The nanobody covers a surface of the Brassica TF-B3 domain-containing protein that is formed mostly by β-strands, including one at the N-terminus, and bordered by loops and a helix near the C-terminus.

Target sequence: MSSFSFDYCFLAEVTASNLNEDKLYLPVGATSSTPLHKQCQETILVNKEGNLWNVSLRFSESGGKYYITRGWRKFCLDNRCEIGDLFVFNVVGDEKTTPLMCVCPERKECSEIIMLSLH

Starting nanobody sequence: EVQLLESGGGEVQPGGSLRLSCAASGFTVGSYIMSWYRQAPGKQREWVSTINTAGSTAYAESVKGRFTISRDNAKNTLYLQMSSLRAEDTAVYYCAKIEFTYSPDILSDPKLYWGQGTLVTVKP

Predicted complex (target, then binder):
């Protein structure tokens, strides 16, 4: 039996732009601390209740960042998001595996933890 | 101790069907989010399908309509029914358990646990 975990967490904001484009860019720190490939991948967003959303993970050559697409807008609609809402993302994966992303609404505790992790 | 044992792989003709099984011990499959992943030679291990504790399912677009994830809680076993198999489905298939840990003291530490895999070969 094999297991792995990867401990990268970041805040994502719902914006008019990322809803209109159906694209959520991940911070550079997320890509540098995860074993992502630049190829397009399919995966899921999973929340604490176990709800599932299909998404694609792609790399933007011009921006040098990964982004989530083909499911970000639906995630936001299903979660009744408003512009300005924040979500905590926790990325799990290694260089050999398409990452899984666990997502929860921003909380006071999570915000403090994320600030510490970014330093 | 968490253990996952995949079985049911083998050789099959294009268009054929196989059912993969994943016998679990050390936990109850119905209490966790369970997934199938696969790894073709020279490629990353990719997500195939997930079933949550409520029984809701999700599939990668490449397998949607052809593969069905299910579980049998009495047998503590996860299944992947594969049909209309194609050469590009050739891979080692892994059963995976998703475990969430949420703690106010540290960030959430979700983990994926998997077994040794079972080989599926679809003949050209």
């Amino acid at each position: 039996m094999s297991s792995f975990s990867f401990d990268y967490c970041f805040l994502a904001e719902v914006t008019a732009s990322n809803l209109n484009e159906d694209k959520l860019y991940l911070p550079v720190g997320a890509t540098s601390s995860t074993p992502l490939h630049k190829q397009c991948q399919e995966t899921i967003l999973v929340n604490k209740e176990g709800n599932l959303w299909n998404v694609s993970l792609r790399f933007s050559e011009s921006g040098g960042k990964y982004y989530i697409t083909r499911g970000w807008r639906k995630f936001c609609l299903d979660n009744r998001c408003e512009i300005g809402d924040l979500f905590v993302f926790n990325v799990v994966g290694d260089e050999k595996t398409t990452p899984l992303m666990c997502v929860c609404p921003e909380r006071k505790e999570c915000s403090e933890i994320i600030m510490l992790s970014l330093h | 101790e968490v253990q996952l044992l995949e079985s049911g792989g083998g050789e099959v003709q294009p268009g054929g069907s196989l059912r993969l099984s994943c016998a679990a011990s050390g936990f109850t499959v119905g209490s966790y989010i369970m997934s199938w992943y696969r790894q073709a030679p020279g490629k990353q291990r990719e997500w195939v399908s997930t079933i949550n504790t409520a029984g809701s399912t999700a599939y990668a677009e490449s397998v949607k309509g052809r593969f069905t994830i299910s579980r049998d809680n009495a047998k503590n076993t996860l299944y992947l029914q594969m049909s209309s198999l194609r050469a590009e489905d050739t891979a080692v298939y892994y059963c995976a358990k998703i475990e969430f840990t949420y703690s106010p003291d540290i960030l959430s530490d979700p983990k994926l646990y998997w077994g040794q895999g079972t080989l599926v070969t679809v003949k050209p």

All structures are computer models, and the effects on binding are predicted from them rather than measured. Residues are numbered sequentially along each chain, not by an antibody scheme, and belong to the nanobody unless marked as the target's. Each design is made from the current lead and compared with it, beginning with the starting sequence.

With N52L+L112N installed, the nanobody is predicted to be a far inferior binder. In the lead, N52 of CDR2 hydrogen-bonds to the backbone of target G50, while L112 of CDR3 lies against target F4 and pairs with its backbone. Leucine cannot make the side-chain hydrogen bond, and asparagine offers less nonpolar surface, so either substitution could be responsible. The variant cannot be placed reliably on the target, leaving its contacts unknown.

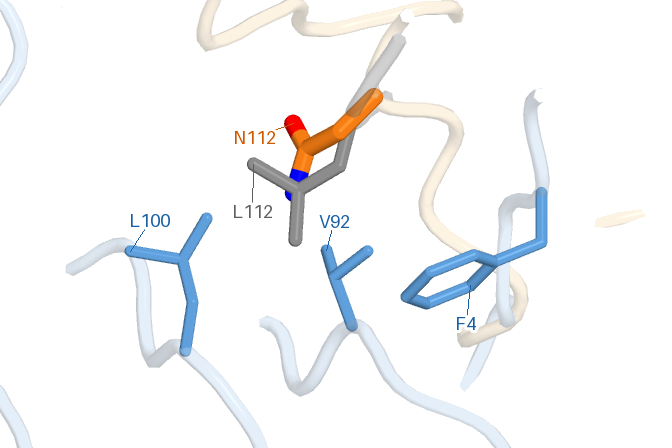
L112N near target F4, V92 and L100, with the variant laid onto the lead's pose (old side chain gray, new side chain orange, target residues blue). Each close-up shows one of several predicted models, with close polar atoms joined by dashes; the discussion ignores those that don't recur across predictions.

The CDR3 change P110L+K111T decreases the predicted affinity. P110 sits against target N90, V92 and C102; leucine keeps the latter two but trades N90 for target L100. Threonine only grazes target S5, on which K111 rests, and neighbouring L112 loses its packing against target F4. Replacing the rigid proline may disturb this stretch of the loop, although its effect is not isolated.

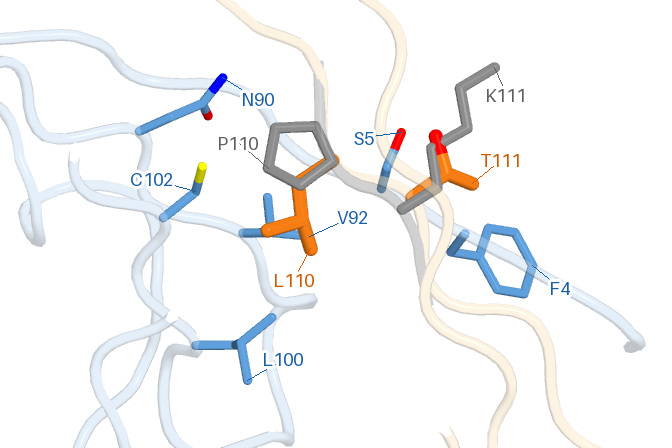
P110L+K111T among target F4, S5, N90, V92, L100 and C102.

The modelled interface for S103A+S108D is likely about as good as that of the current lead. In CDR3, S103 merely brushes target I113, and neither S108 nor the new residues make a persistent contact, which may explain the tolerance. L107 loses its contact with target I113 at no evident cost. The substitutions are not retained.

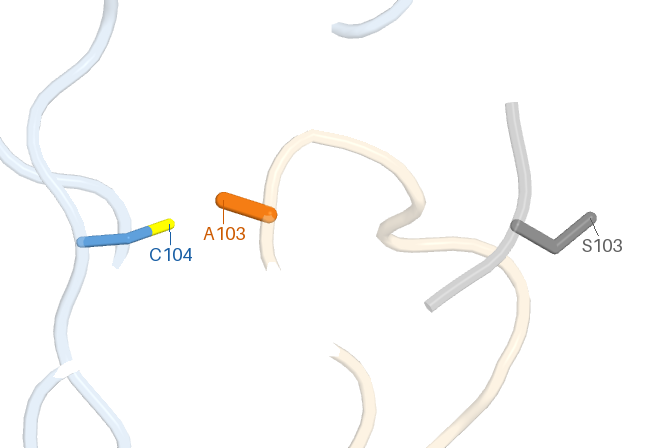
S103A near target C104, with the earlier binder laid onto the new pose.

The effect of Y102R+S103G+L112D is to reduce predicted binding sharply. In the lead, Y102 lies against target K48 and C110, S103 is peripheral, and L112 engages target F4. No dependable pose emerges for the variant. Plausible liabilities include an arginine beside the target lysine, a more flexible loop, and a carboxylate against the target phenylalanine.

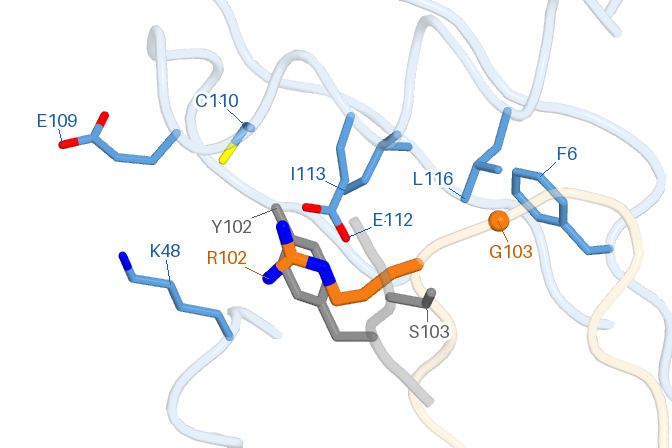
Y102R+S103G with target residues including K48, E109, C110 and I113.

With A58K introduced, the computed affinity rises, and this design becomes the current lead. The CDR2 alanine reaches only target L52, whereas lysine lies against both target L52 and N54. No salt bridge appears, so the benefit probably comes from the longer side chain covering more of the strand.

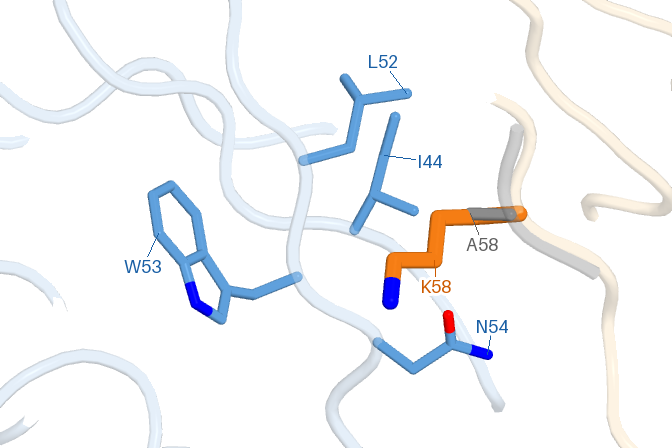
A58K beside target I44, L52, W53 and N54.

Carrying P110Y, the nanobody is expected to be a much poorer binder. Proline fits against target N90, V92 and C102, but the tyrosine variant has no trustworthy placement. This single substitution shows that the position is sensitive, perhaps because the aromatic ring is too large or because the loop depends on proline's backbone constraint.

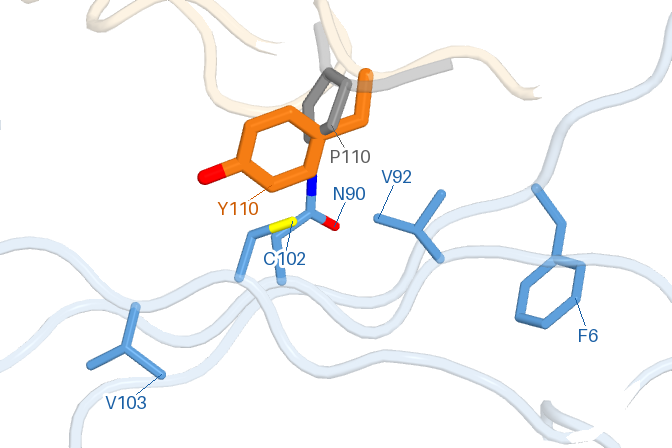
P110Y with target F6, N90, V92, C102 and V103.

Within CDR3, I98L+P104G increases the predicted affinity, and both substitutions are carried forward. Leucine contacts target L100 as isoleucine does, and glycine lightly touches target K48 where proline has no lasting contact. Nearby, D105 gains a salt bridge to target K48, and L107 gains contact with target N90. Glycine may let the loop settle differently, but the two substitutions cannot be credited separately.

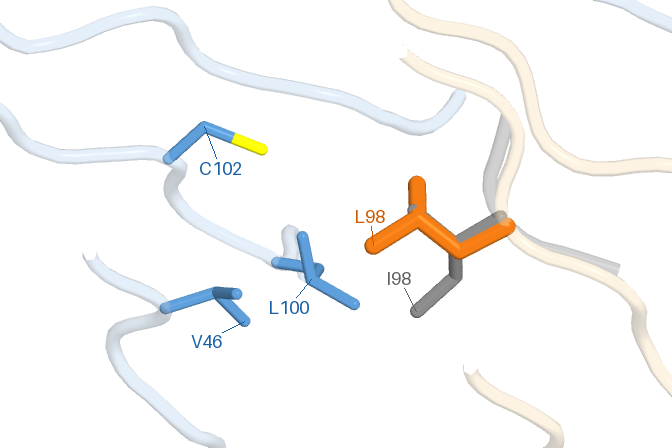
I98L beside target V46, L100 and C102.

For Y59Q+F100M+D105Q, the modelled interface is likely better than that of the current lead, which this design replaces. Position 59 in CDR2 keeps its hydrogen bond to target N54, made through the nanobody backbone. M100 covers target V46 and C102, as phenylalanine does, with a more flexible nonpolar chain. Q105 gives up the salt bridge to target K48 but stays against target R107 and adds target C110. Elsewhere, L112 gains target L100 and P110 loses target N90. Which substitution supplies the advantage is unresolved.

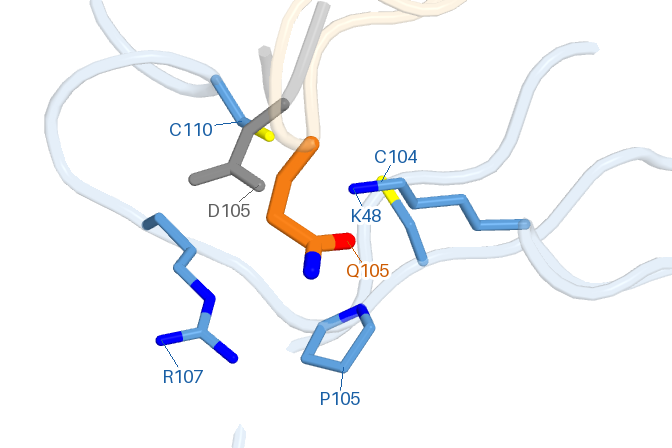
D105Q with target K48, C104, P105, R107 and C110.

What L107D does is reduce predicted binding. The CDR3 leucine rests on target N90 and C102, while aspartate finds no stable partner. P110 picks up those target residues, but the backbone hydrogen bond from G104 to target K48 disappears, as do the contacts of Q105 with target R107 and L112 with target L100. A short, charged side chain seems unable to hold this part of the loop against the target.

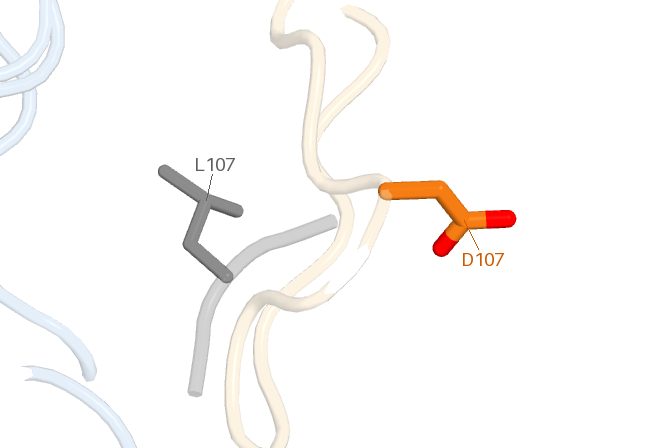
L107D, with the earlier binder laid onto the new pose and no target residue close enough to be drawn.

With N52R+G104Y+K111S introduced, the computed affinity falls steeply. In the lead, N52 hydrogen-bonds to target G50, the G104 backbone bonds to target K48, and K111 lies against target S5. The variant's pose is too uncertain to show what replaces them. Bulky residues at 52 and 104 might disrupt both hydrogen bonds.

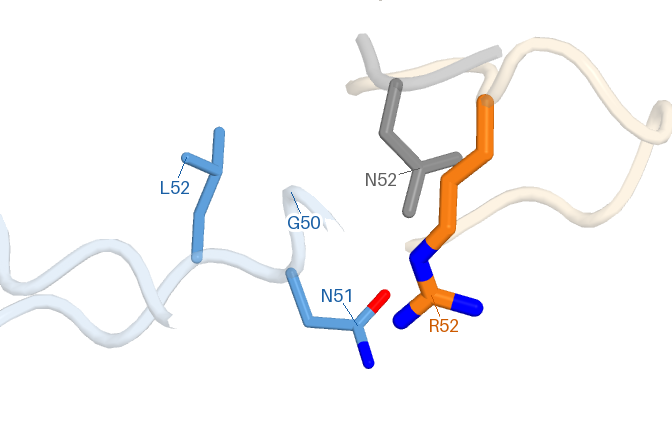
N52R beside target G50, N51 and L52.

With K58L in place, the nanobody is predicted to be a roughly equivalent binder, and the lead keeps K58. Leucine preserves the contacts with target L52 and N54 and adds target W53. Backbone hydrogen bonds appear from Q44 to target H37 and from S62 to target E42, while Q105 loses target R107. The similar result for lysine and leucine suggests that reach matters more than charge here.

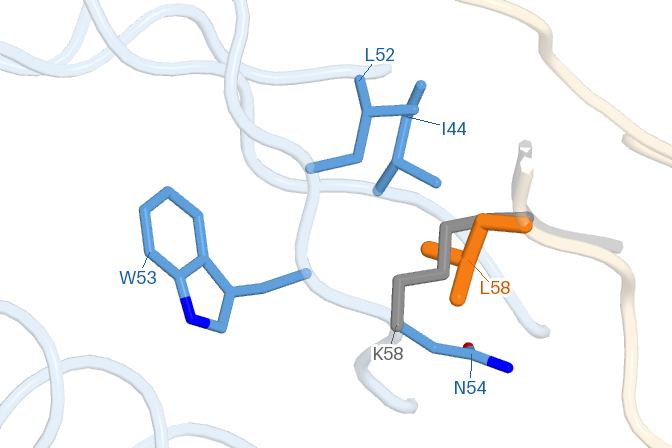
K58L beside target I44, L52, W53 and N54.

The Q105E+K111W change does not appreciably alter the predicted affinity and is not adopted. Position 105 moves from target R107 and C110 to target V88, C104 and E106, with a backbone hydrogen bond to target N90. Tryptophan at 111 meets target S3 instead of S5, and framework R45 loses a hydrogen bond to target T98. Both substituted positions appear able to exchange partners, although opposing effects could be cancelling.

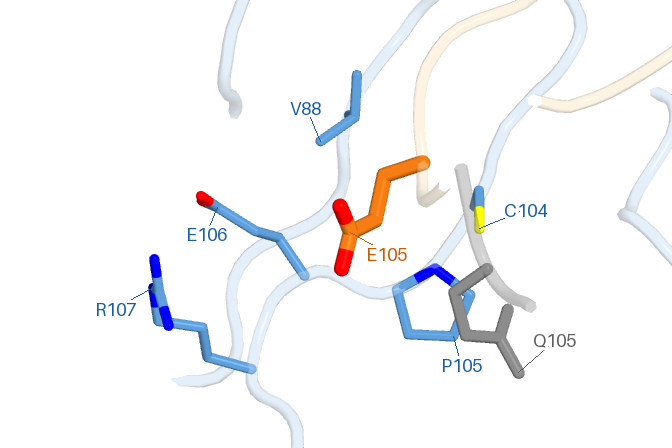
Q105E with target V88, C104, P105, E106 and R107, the earlier binder laid onto the new pose.

The modelled interface for T50I+N52I is likely far worse than that of the current lead. Both CDR2 isoleucines touch target L52, but position 50 loses target I44 and position 52 loses its hydrogen bond to the target G50 backbone. K58 also parts from target N54, and A60 from target E42, which now lies close to the like-charged E61. New contacts from Q105 to target K48 and P110 to target N90 evidently do not compensate. The small polar residues may help seat CDR2 in a way that added hydrophobicity cannot.

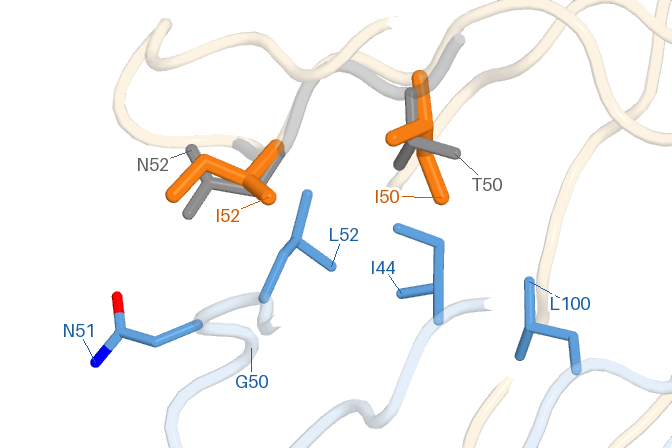
T50I+N52I with target I44, G50, N51, L52 and L100.

In essence, K111G+L112V leaves predicted binding as it is, and the lead is unchanged. Glycine only skims target S5 and V92, in place of lysine's packing against target S5. L112 pairs with the backbone of target F4 and contacts target V92 and L100, whereas valine makes a backbone hydrogen bond to target S3. P110 gains target D7 and Q105 loses target R107. The lysine side chain thus seems dispensable, and valine, which favours strands, may keep the segment alongside the target's N-terminus.

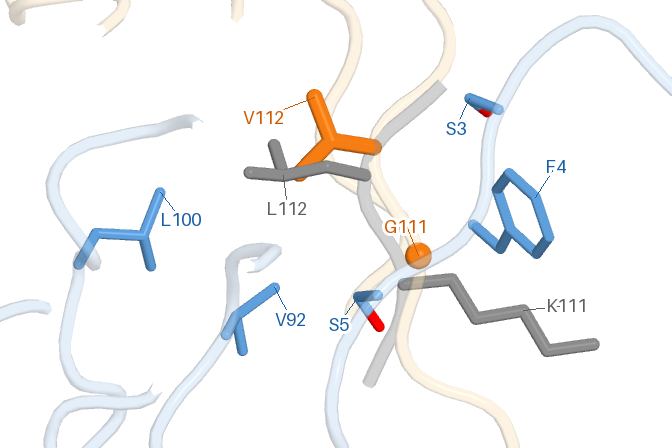
K111G+L112V with target S3, F4, S5, V92 and L100.

On introducing G104Q+L107T, the expected affinity falls. Neither new residue holds a contact, so the backbone hydrogen bond to target K48 and the leucine packing against target N90 and C102 are both lost. P110 and L98 take up some of that surface, but Q44, A60 and Q105 lose target T97, E42 and R107, respectively. The resemblance to L107D suggests a cost for removing leucine, though G104Q may contribute.

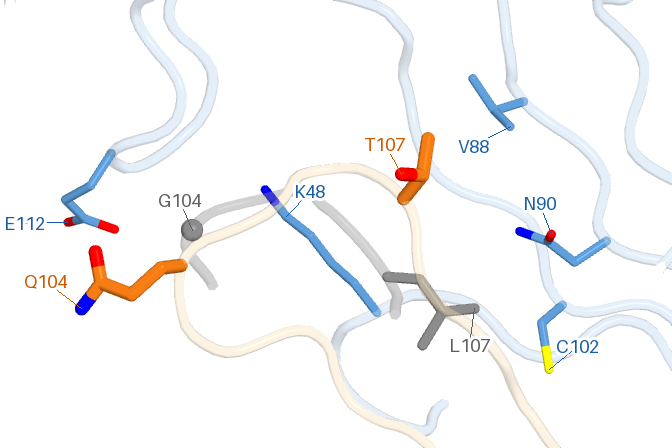
G104Q+L107T with target K48, V88, N90, C102 and E112.

With Q59F+L98G+L107I installed, the nanobody is predicted to bind far more weakly. In the lead, the Q59 backbone bonds to target N54, L98 contacts target L100, and L107 contacts target N90 and C102; the variant yields no reliable arrangement for comparison. Since earlier leads accommodate an aromatic residue at 59, the missing side chain at 98 or the altered branching at 107 is the more plausible cause.

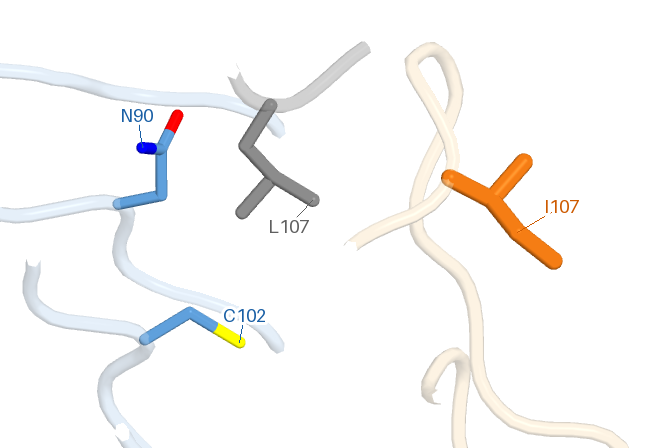
L107I near target N90 and C102, with the variant laid onto the lead's pose.

The Y102Q+L112W change greatly decreases the computed affinity. It removes the aromatic ring lying against target K48 and enlarges the residue that pairs with target F4 and fits against target V92 and L100. Lost packing at 102 or crowding at 112 could account for this, but the variant's position on the target is too poorly defined to tell.

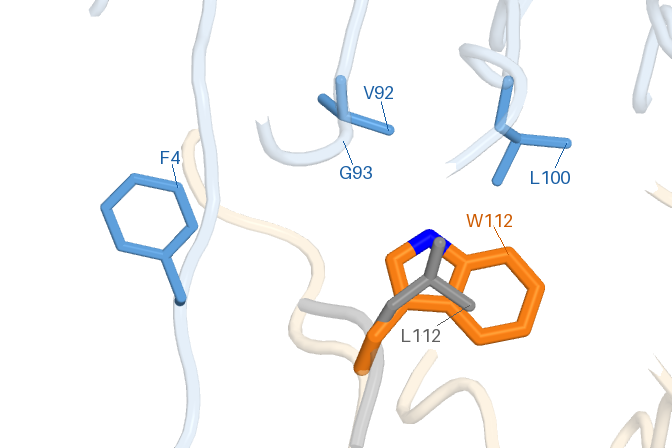
L112W with target F4, V92, G93 and L100.

The highest-ranked design in the series carries A58K+Y59Q+I98L+F100M+P104G+D105Q. It is predicted to bind far better than the starting nanobody, and its interface is modelled with confidence.

Final nanobody sequence: EVQLLESGGGEVQPGGSLRLSCAASGFTVGSYIMSWYRQAPGKQREWVSTINTAGSTKQAESVKGRFTISRDNAKNTLYLQMSSLRAEDTAVYYCAKLEMTYSGQILSDPKLYWGQGTLVTVKP

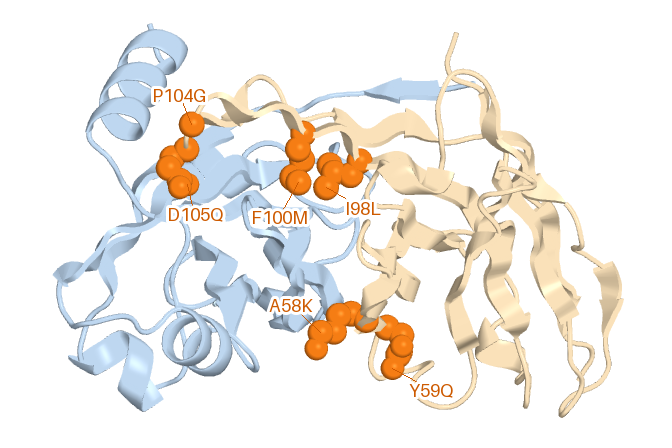
The whole final complex, with the target pale blue, the nanobody pale orange and the side chains that differ from the start as orange spheres.

The predictions favour a binder that combines backbone pairing with closely fitted nonpolar packing. L112 and W114 pair with target F4 and S2, R45 pairs with target K96 and T98, and W47 covers target E42, T43, I44 and N54. The framework residues among these are never varied, so their importance is inferred from contacts alone. In CDR2, the preferred combination is small, polar T50 and N52, the latter bonding to the target G50 backbone, with a side chain at 58 long enough to reach target N54, such as lysine or leucine.

In CDR3, the models favour moderately sized nonpolar residues, namely L98, M100, L107, P110 and L112, over the surface formed by target V46, N90, V92, L100 and C102, with valine also tolerated at 112. The best design places Y102 and G104 beside target K48, and Q105 and I106 against the target helix. Positions 103, 105, 108 and 111 appear more permissive. The clearest things to avoid are aspartate at 107 and tyrosine at 110. Designs that replace N52 or Y102, enlarge G104, strip the side chain from 98, or put a polar or very large residue at 112 are also predicted to bind less well, although each of those changes is seen only in combination with others.